Researcher: Which surface of the target, a glutathione transferase from Pseudomonadota, does this 71-residue minibinder cover?
Target sequence: MMIVHDSNRGPYPARVRIALAELDLQDNVRFVEVNLRTGAHKRPEFLEKNYSGTLPVLELADGTFLAECTAITEYLDHLGGQPRLTGISARERGMIHMMNKRAEIEFMDPISVYFHHATPGLGPDVELYQNPEWASGCAIRRCVARAISTRSFRRGLISPARRSRWRT
Starting binder: SLFQDVSEILEERAGEDPEAIAEAALARMLEKARRNPKLARHVFDFLKPFVVDEEALEELRERFEEIEKRA

Modeller: A broad, mostly helical one. Binder helix 1 lies on the target's Met99, Ala103 and Phe107, helix 3 against its Pro11 and Ile18, and helices 2 and 4 near its Ile148 and Phe153. Every structure and every verdict on binding here is computed, not measured.

Researcher: What does E16D do, in the loop after helix 1?

Modeller: The predicted effect is neutral. Neither acid holds a steady contact with the target. Elsewhere, binder Asp45 gains a salt bridge to target Arg9, though binder Arg41 also nears that like charge. The starting design stays.

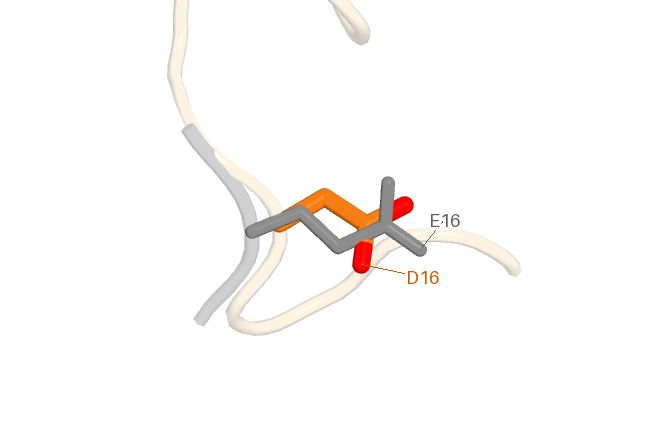
E16D, with the old side chain gray and the new one orange; target residues, otherwise blue, are too distant to appear. Throughout, dashed lines are the polar contacts of just the one model drawn; only those that persist from model to model count as bonds in the text.

Researcher: And R63A, in helix 4?

Modeller: Affinity is expected to stay about the same. The arginine has no steady partner, whereas alanine rests against target Leu157, as binder Leu30 now does. Binder Leu60 leaves target Phe153, so the nonpolar changes may cancel.

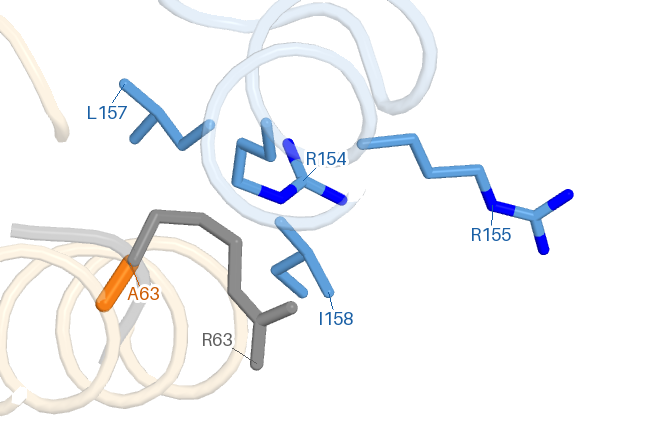
R63A with target Arg154, Arg155, Leu157 and Ile158.

Researcher: What about R70Y, near the binder's C-terminus?

Modeller: No real change is predicted. Neither side chain settles on the target, and a new hydrogen bond from binder Arg63 to the backbone of target Arg155 brings no evident advantage.

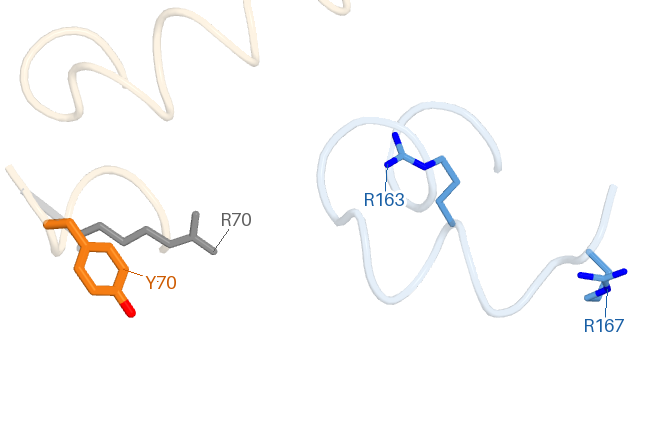
R70Y with target Arg163 and Arg167.

Researcher: How does E19D fare, early in helix 2?

Modeller: Its predicted effect is negligible. Aspartate keeps the contact with target Cys143 and adds a salt bridge to target Arg146. Ion pairs compete with water, which may be why this one adds so little.

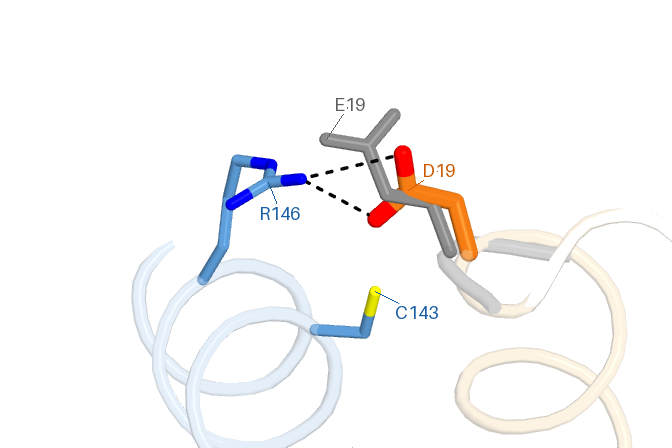
E19D with target Cys143 and Arg146.

Researcher: And A56Q, in helix 4?

Modeller: This mutant is predicted to match the starting design. Glutamine lies against target Arg154 as alanine does, without adding a hydrogen bond, while binder Phe50 slips off target Pro11.

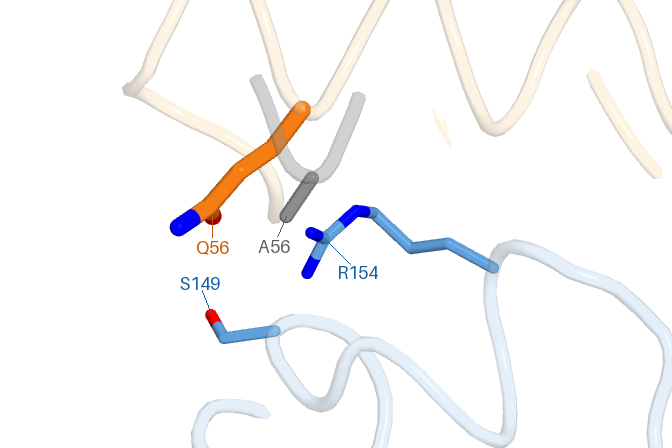
A56Q with target Ser149 and Arg154.

Researcher: What happens with V43L, in helix 3?

Modeller: It is expected to enhance affinity, and becomes the best design so far. Valine only grazes target Ile18, while the longer leucine packs against it, plausibly burying more nonpolar surface. The binder also shifts: its Pro49 meets target Pro11, and helix 2 gives up some contacts, including one with target Phe107.

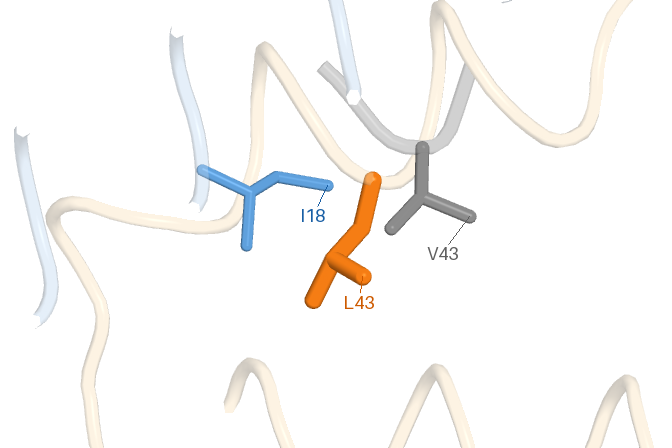
V43L with target Ile18.

Researcher: What about S1Y+K32N+L43W, spanning the N-terminus and helices 2 and 3?

Modeller: The predicted effect is strongly negative, and the mutant has no reliable bound arrangement. Beforehand, binder Ser1 skims target Glu22 and Asn100, binder Lys32 pairs with that glutamate, and binder Leu43 sits on target Ile18. Crowding by the large rings or loss of the salt bridge could be responsible, but the mutations cannot be separated. V43L alone carries forward.

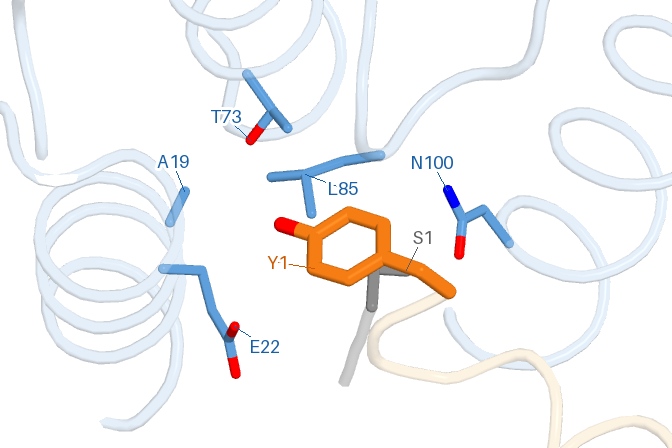
S1Y with target Ala19, Glu22, Thr73, Leu85 and Asn100.

Researcher: And A56G, back in helix 4?

Modeller: Predicted affinity holds level. Alanine here brushes target Ile148; in a shifted pose, glycine brushes target Phe153, and binder Val52 reaches target Ala145. Since glutamine is also tolerated, this side chain seems to matter little.

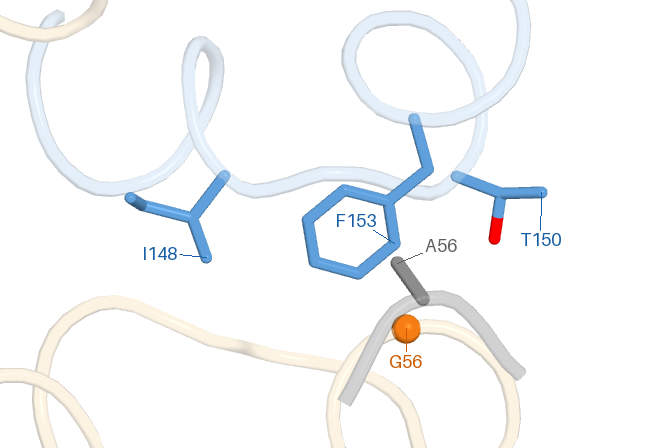
A56G with target Ile148, Thr150 and Phe153.

Researcher: What does E16P do to the loop after helix 1?

Modeller: It leaves expected affinity essentially unchanged. Proline restricts the backbone but, like glutamate, has no lasting target contact. The pose moves, with binder Leu10 reaching target Met99 and binder Val6 leaving target Ala103.

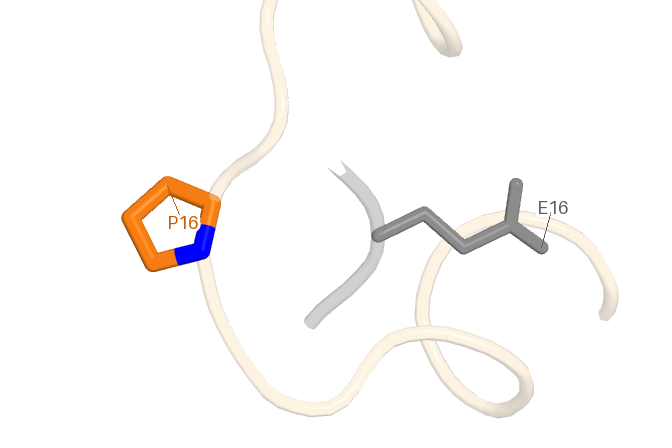
E16P, with the old binder laid onto the new pose and no target residue near enough to draw.

Researcher: How about the charge reversal E59K, in helix 4?

Modeller: The prediction is again neutral. The glutamate by now scarcely reaches target Arg154, so there is probably little attraction to lose. Lysine instead lies against target Phe153. The mutation is not kept.

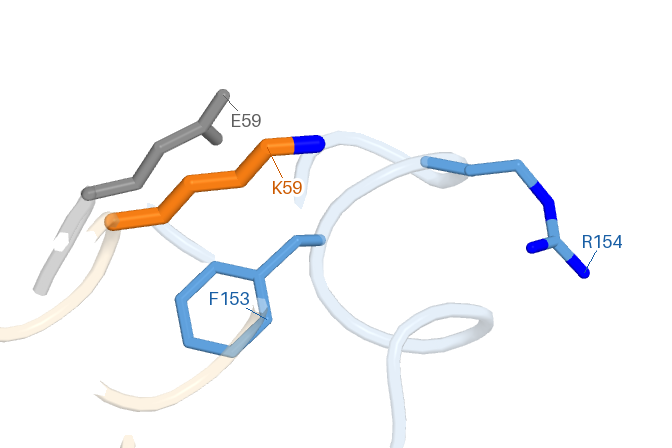
E59K with target Phe153 and Arg154.

Researcher: And A22F, in helix 2?

Modeller: The predicted effect is positive, so it joins V43L in the best design so far. Alanine hardly reaches target Ala147, whereas the phenyl ring packs against target Ile148, probably filling a nonpolar gap. The pose adjusts too: binder Ala25 regains target Phe107, and binder Gln4 hydrogen-bonds to the backbone of target Leu85.

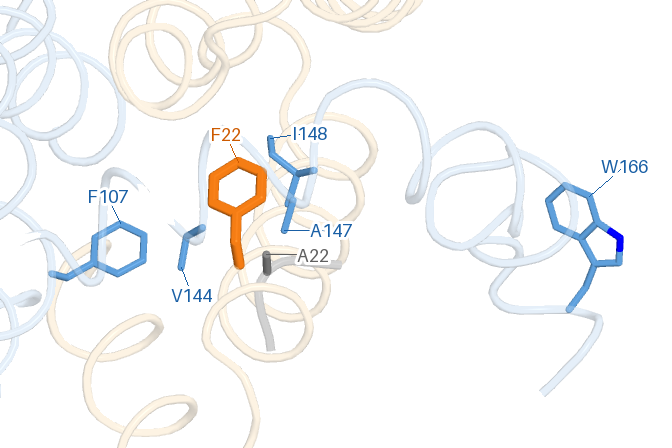
A22F with target Phe107, Val144, Ala147, Ile148 and Trp166.

Researcher: What about K38F, at the start of helix 3?

Modeller: This mutation is expected to reduce affinity, and is dropped. Lysine lies on target Ala21, hydrogen-bonds to its backbone and forms a salt bridge with target Asp24. Phenylalanine can make neither polar interaction and finds no steady packing in return, which likely explains the loss. Binder contacts with target Met99 and Phe107 also go.

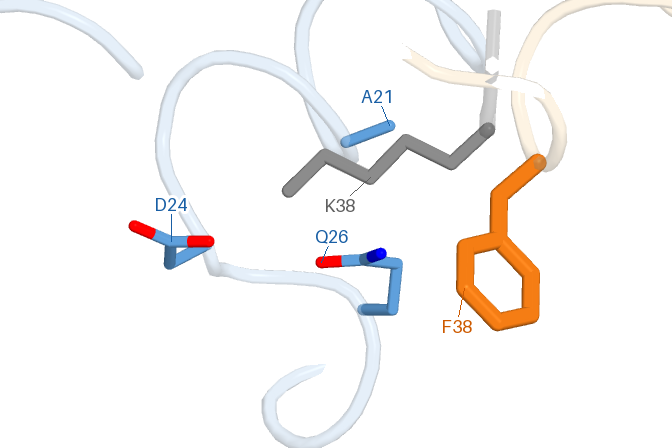
K38F with target Ala21, Asp24 and Gln26.

Researcher: How does F3M fare, in helix 1?

Modeller: A large gain in affinity is predicted, making this the best design so far. Both side chains touch target Arg15, Asn100, Ala103, Glu104 and Met108, so the partners alone don't explain it. Flexible methionine may fit better than a rigid ring and let the binder reseat. In the new pose, binder Leu2 reaches target Arg15 and binder Pro49 reaches target Ile111.

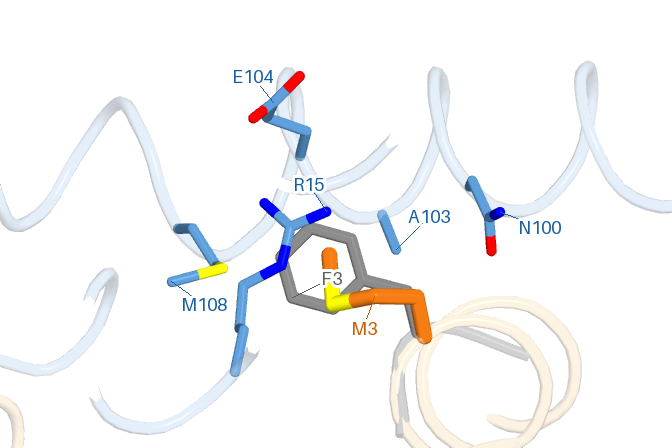
F3M with target Arg15, Asn100, Ala103, Glu104 and Met108.

Researcher: And F22M, in helix 2?

Modeller: Here the predicted effect is neutral, so Phe22 stays. In the current pose the ring has no steady contact, while methionine reaches target Phe107 as the binder shifts and its Met3 leaves target Glu104. Either large nonpolar residue seems acceptable.

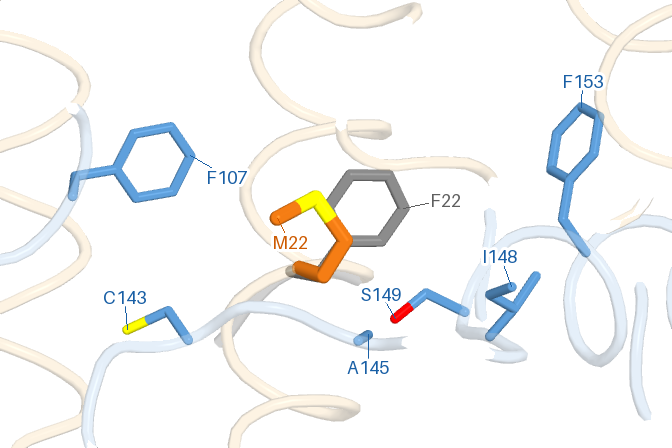
F22M with target Phe107, Cys143, Ala145, Ile148, Ser149 and Phe153.

Researcher: What does L2H+E11Q+L39A do, across helices 1 and 3?

Modeller: No net change in affinity is expected, and the mutant is set aside. Histidine keeps leucine's contact with target Arg15 and adds target Ile18, while binder position 11 stays unengaged. Shrinking binder Leu39 gives up packing on target Ile18 and Glu22. As the pose shifts, binder Asn36 takes over from Lys38 in bonding to the backbone of target Ala21, and binder Lys32 loses its salt bridge.

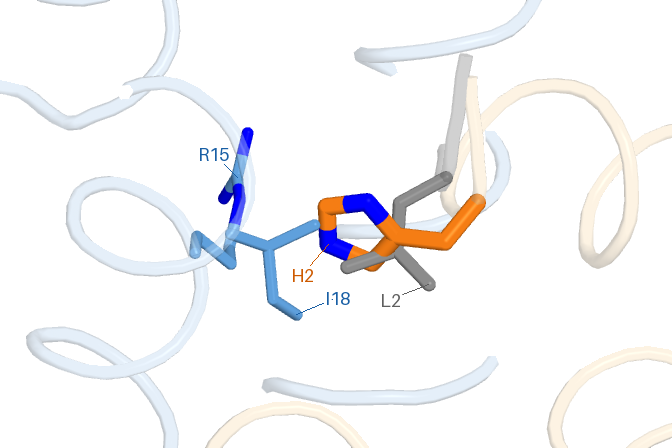
L2H with target Arg15 and Ile18.

Researcher: And E11Q+A25I+L39A, which involves helix 2 as well?

Modeller: Its predicted effect is positive, and all three mutations enter the best design so far. Isoleucine offers target Phe107 more nonpolar surface than alanine does. Binder Gln11 just reaches target Arg102, and binder Ala39 only skims target Ile18 and Ala21. Binder Asn36 again replaces Lys38 at that backbone, while binder Arg34 and Asp53 reach target Thr168 and Thr150. Ile25 is a tempting explanation, but the previous mutant also carries L2H, which could mask a benefit from the shared mutations.

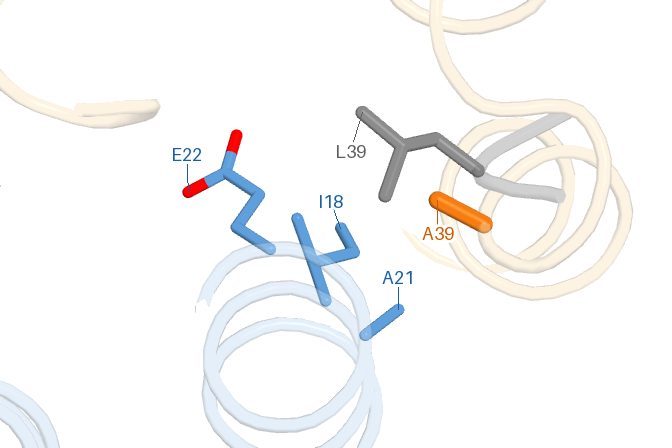
L39A with target Ile18, Ala21 and Glu22.

Researcher: What about R70L, near the C-terminus?

Modeller: Predicted affinity barely moves, so arginine stays. It only grazes target Thr168, and leucine finds no steady partner. Binder contacts with target Thr150, Trp166 and Thr168 disappear without evident cost, suggesting this edge contributes little.

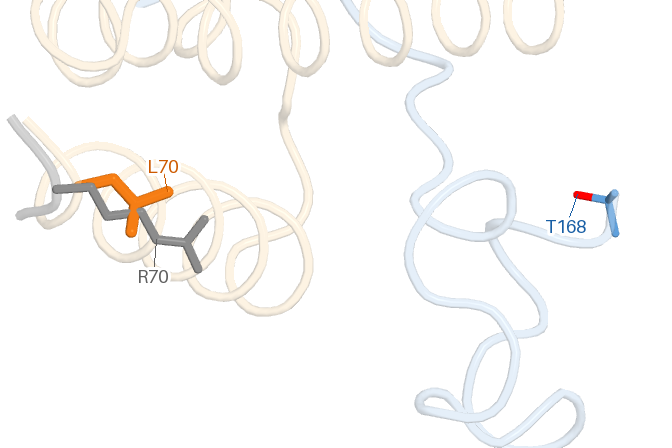
R70L with target Thr168.

Researcher: How does S7Y+R41Q+D45L fare, in helices 1 and 3?

Modeller: Affinity is expected to fall, so these mutations are discarded. Tyrosine packs against target Met99 and Arg102 but lacks serine's hydrogen bond to the Met99 backbone. Glutamine loses arginine's contact with target Arg9. Leucine touches target Asn8 and Arg9 but cannot keep aspartate's salt bridge. Trading polar pairings for bulk may be the cost, though no single mutation can be blamed.

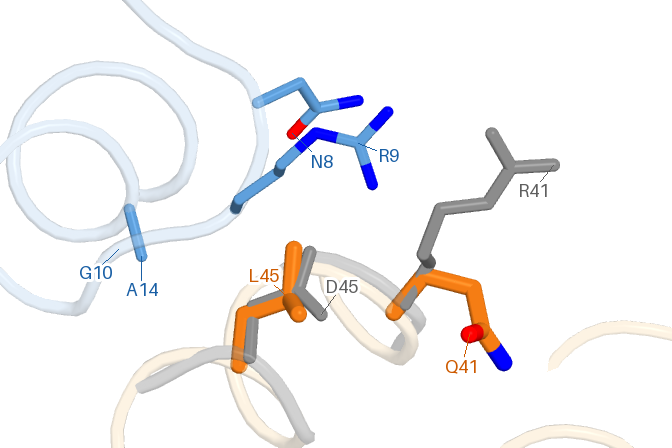
D45L and R41Q with target Asn8, Arg9, Gly10 and Ala14.

Researcher: And E23R+V52P+R70L, in helix 2, the loop after helix 3, and helix 4?

Modeller: The predicted effect is neutral, and the best design so far stands. Binder position 23 swaps glancing contacts with target Ser152, Gly156 and Arg162 for one with Phe153. Proline loses valine's packing on target Arg146, and leucine again has no steady partner. These positions appear peripheral.

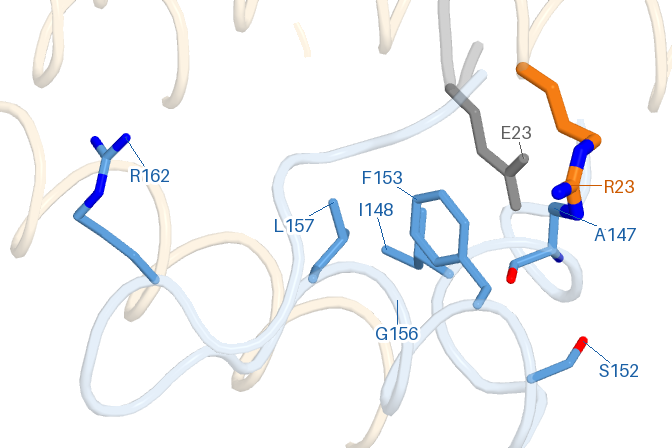
E23R with target Ala147, Ile148, Ser152, Phe153, Gly156, Leu157 and Arg162.

Researcher: Which design comes out best overall?

Modeller: The one carrying F3M+E11Q+A22F+A25I+L39A+V43L. Its modelled interface is confident, and its predicted binding is far better than the starting design's.
Final binder: SLMQDVSEILQERAGEDPEAIFEAILARMLEKARRNPKAARHLFDFLKPFVVDEEALEELRERFEEIEKRA

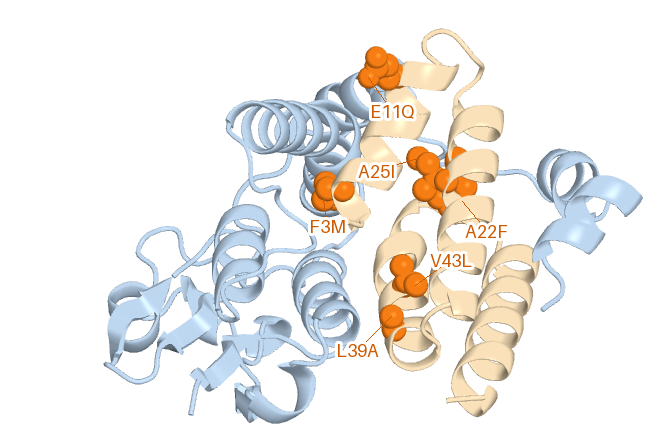
The whole final complex, with the target pale blue, the binder pale orange and the side chains that differ from the start as orange spheres.

Researcher: So what does this target want from a binder?

Modeller: The predictions favor well-fitted nonpolar side chains. The clearest is methionine at binder position 3, among target Arg15, Asn100, Ala103 and Met108. They also favor leucine at 43 against target Ile18, and phenylalanine or methionine at 22 near target Ile148 and Phe107. Isoleucine at 25 suits target Phe107, though its support comes only from a combined mutant. Binder Phe46 and Phe50 cover that same ring but are never varied.

Polar partners look worth keeping: binder Ser7 for the backbone of target Met99, Asp45 for target Arg9, Lys32 for target Glu22, and a hydrogen-bond donor for the backbone of target Ala21. That evidence is mostly indirect. The predictions argue against phenylalanine at binder position 38 and, less specifically, against combining bulky replacements with the loss of polar pairings. The changes tried at binder positions 16, 19, 56, 59, 63 and 70 offer little, even when they add a contact.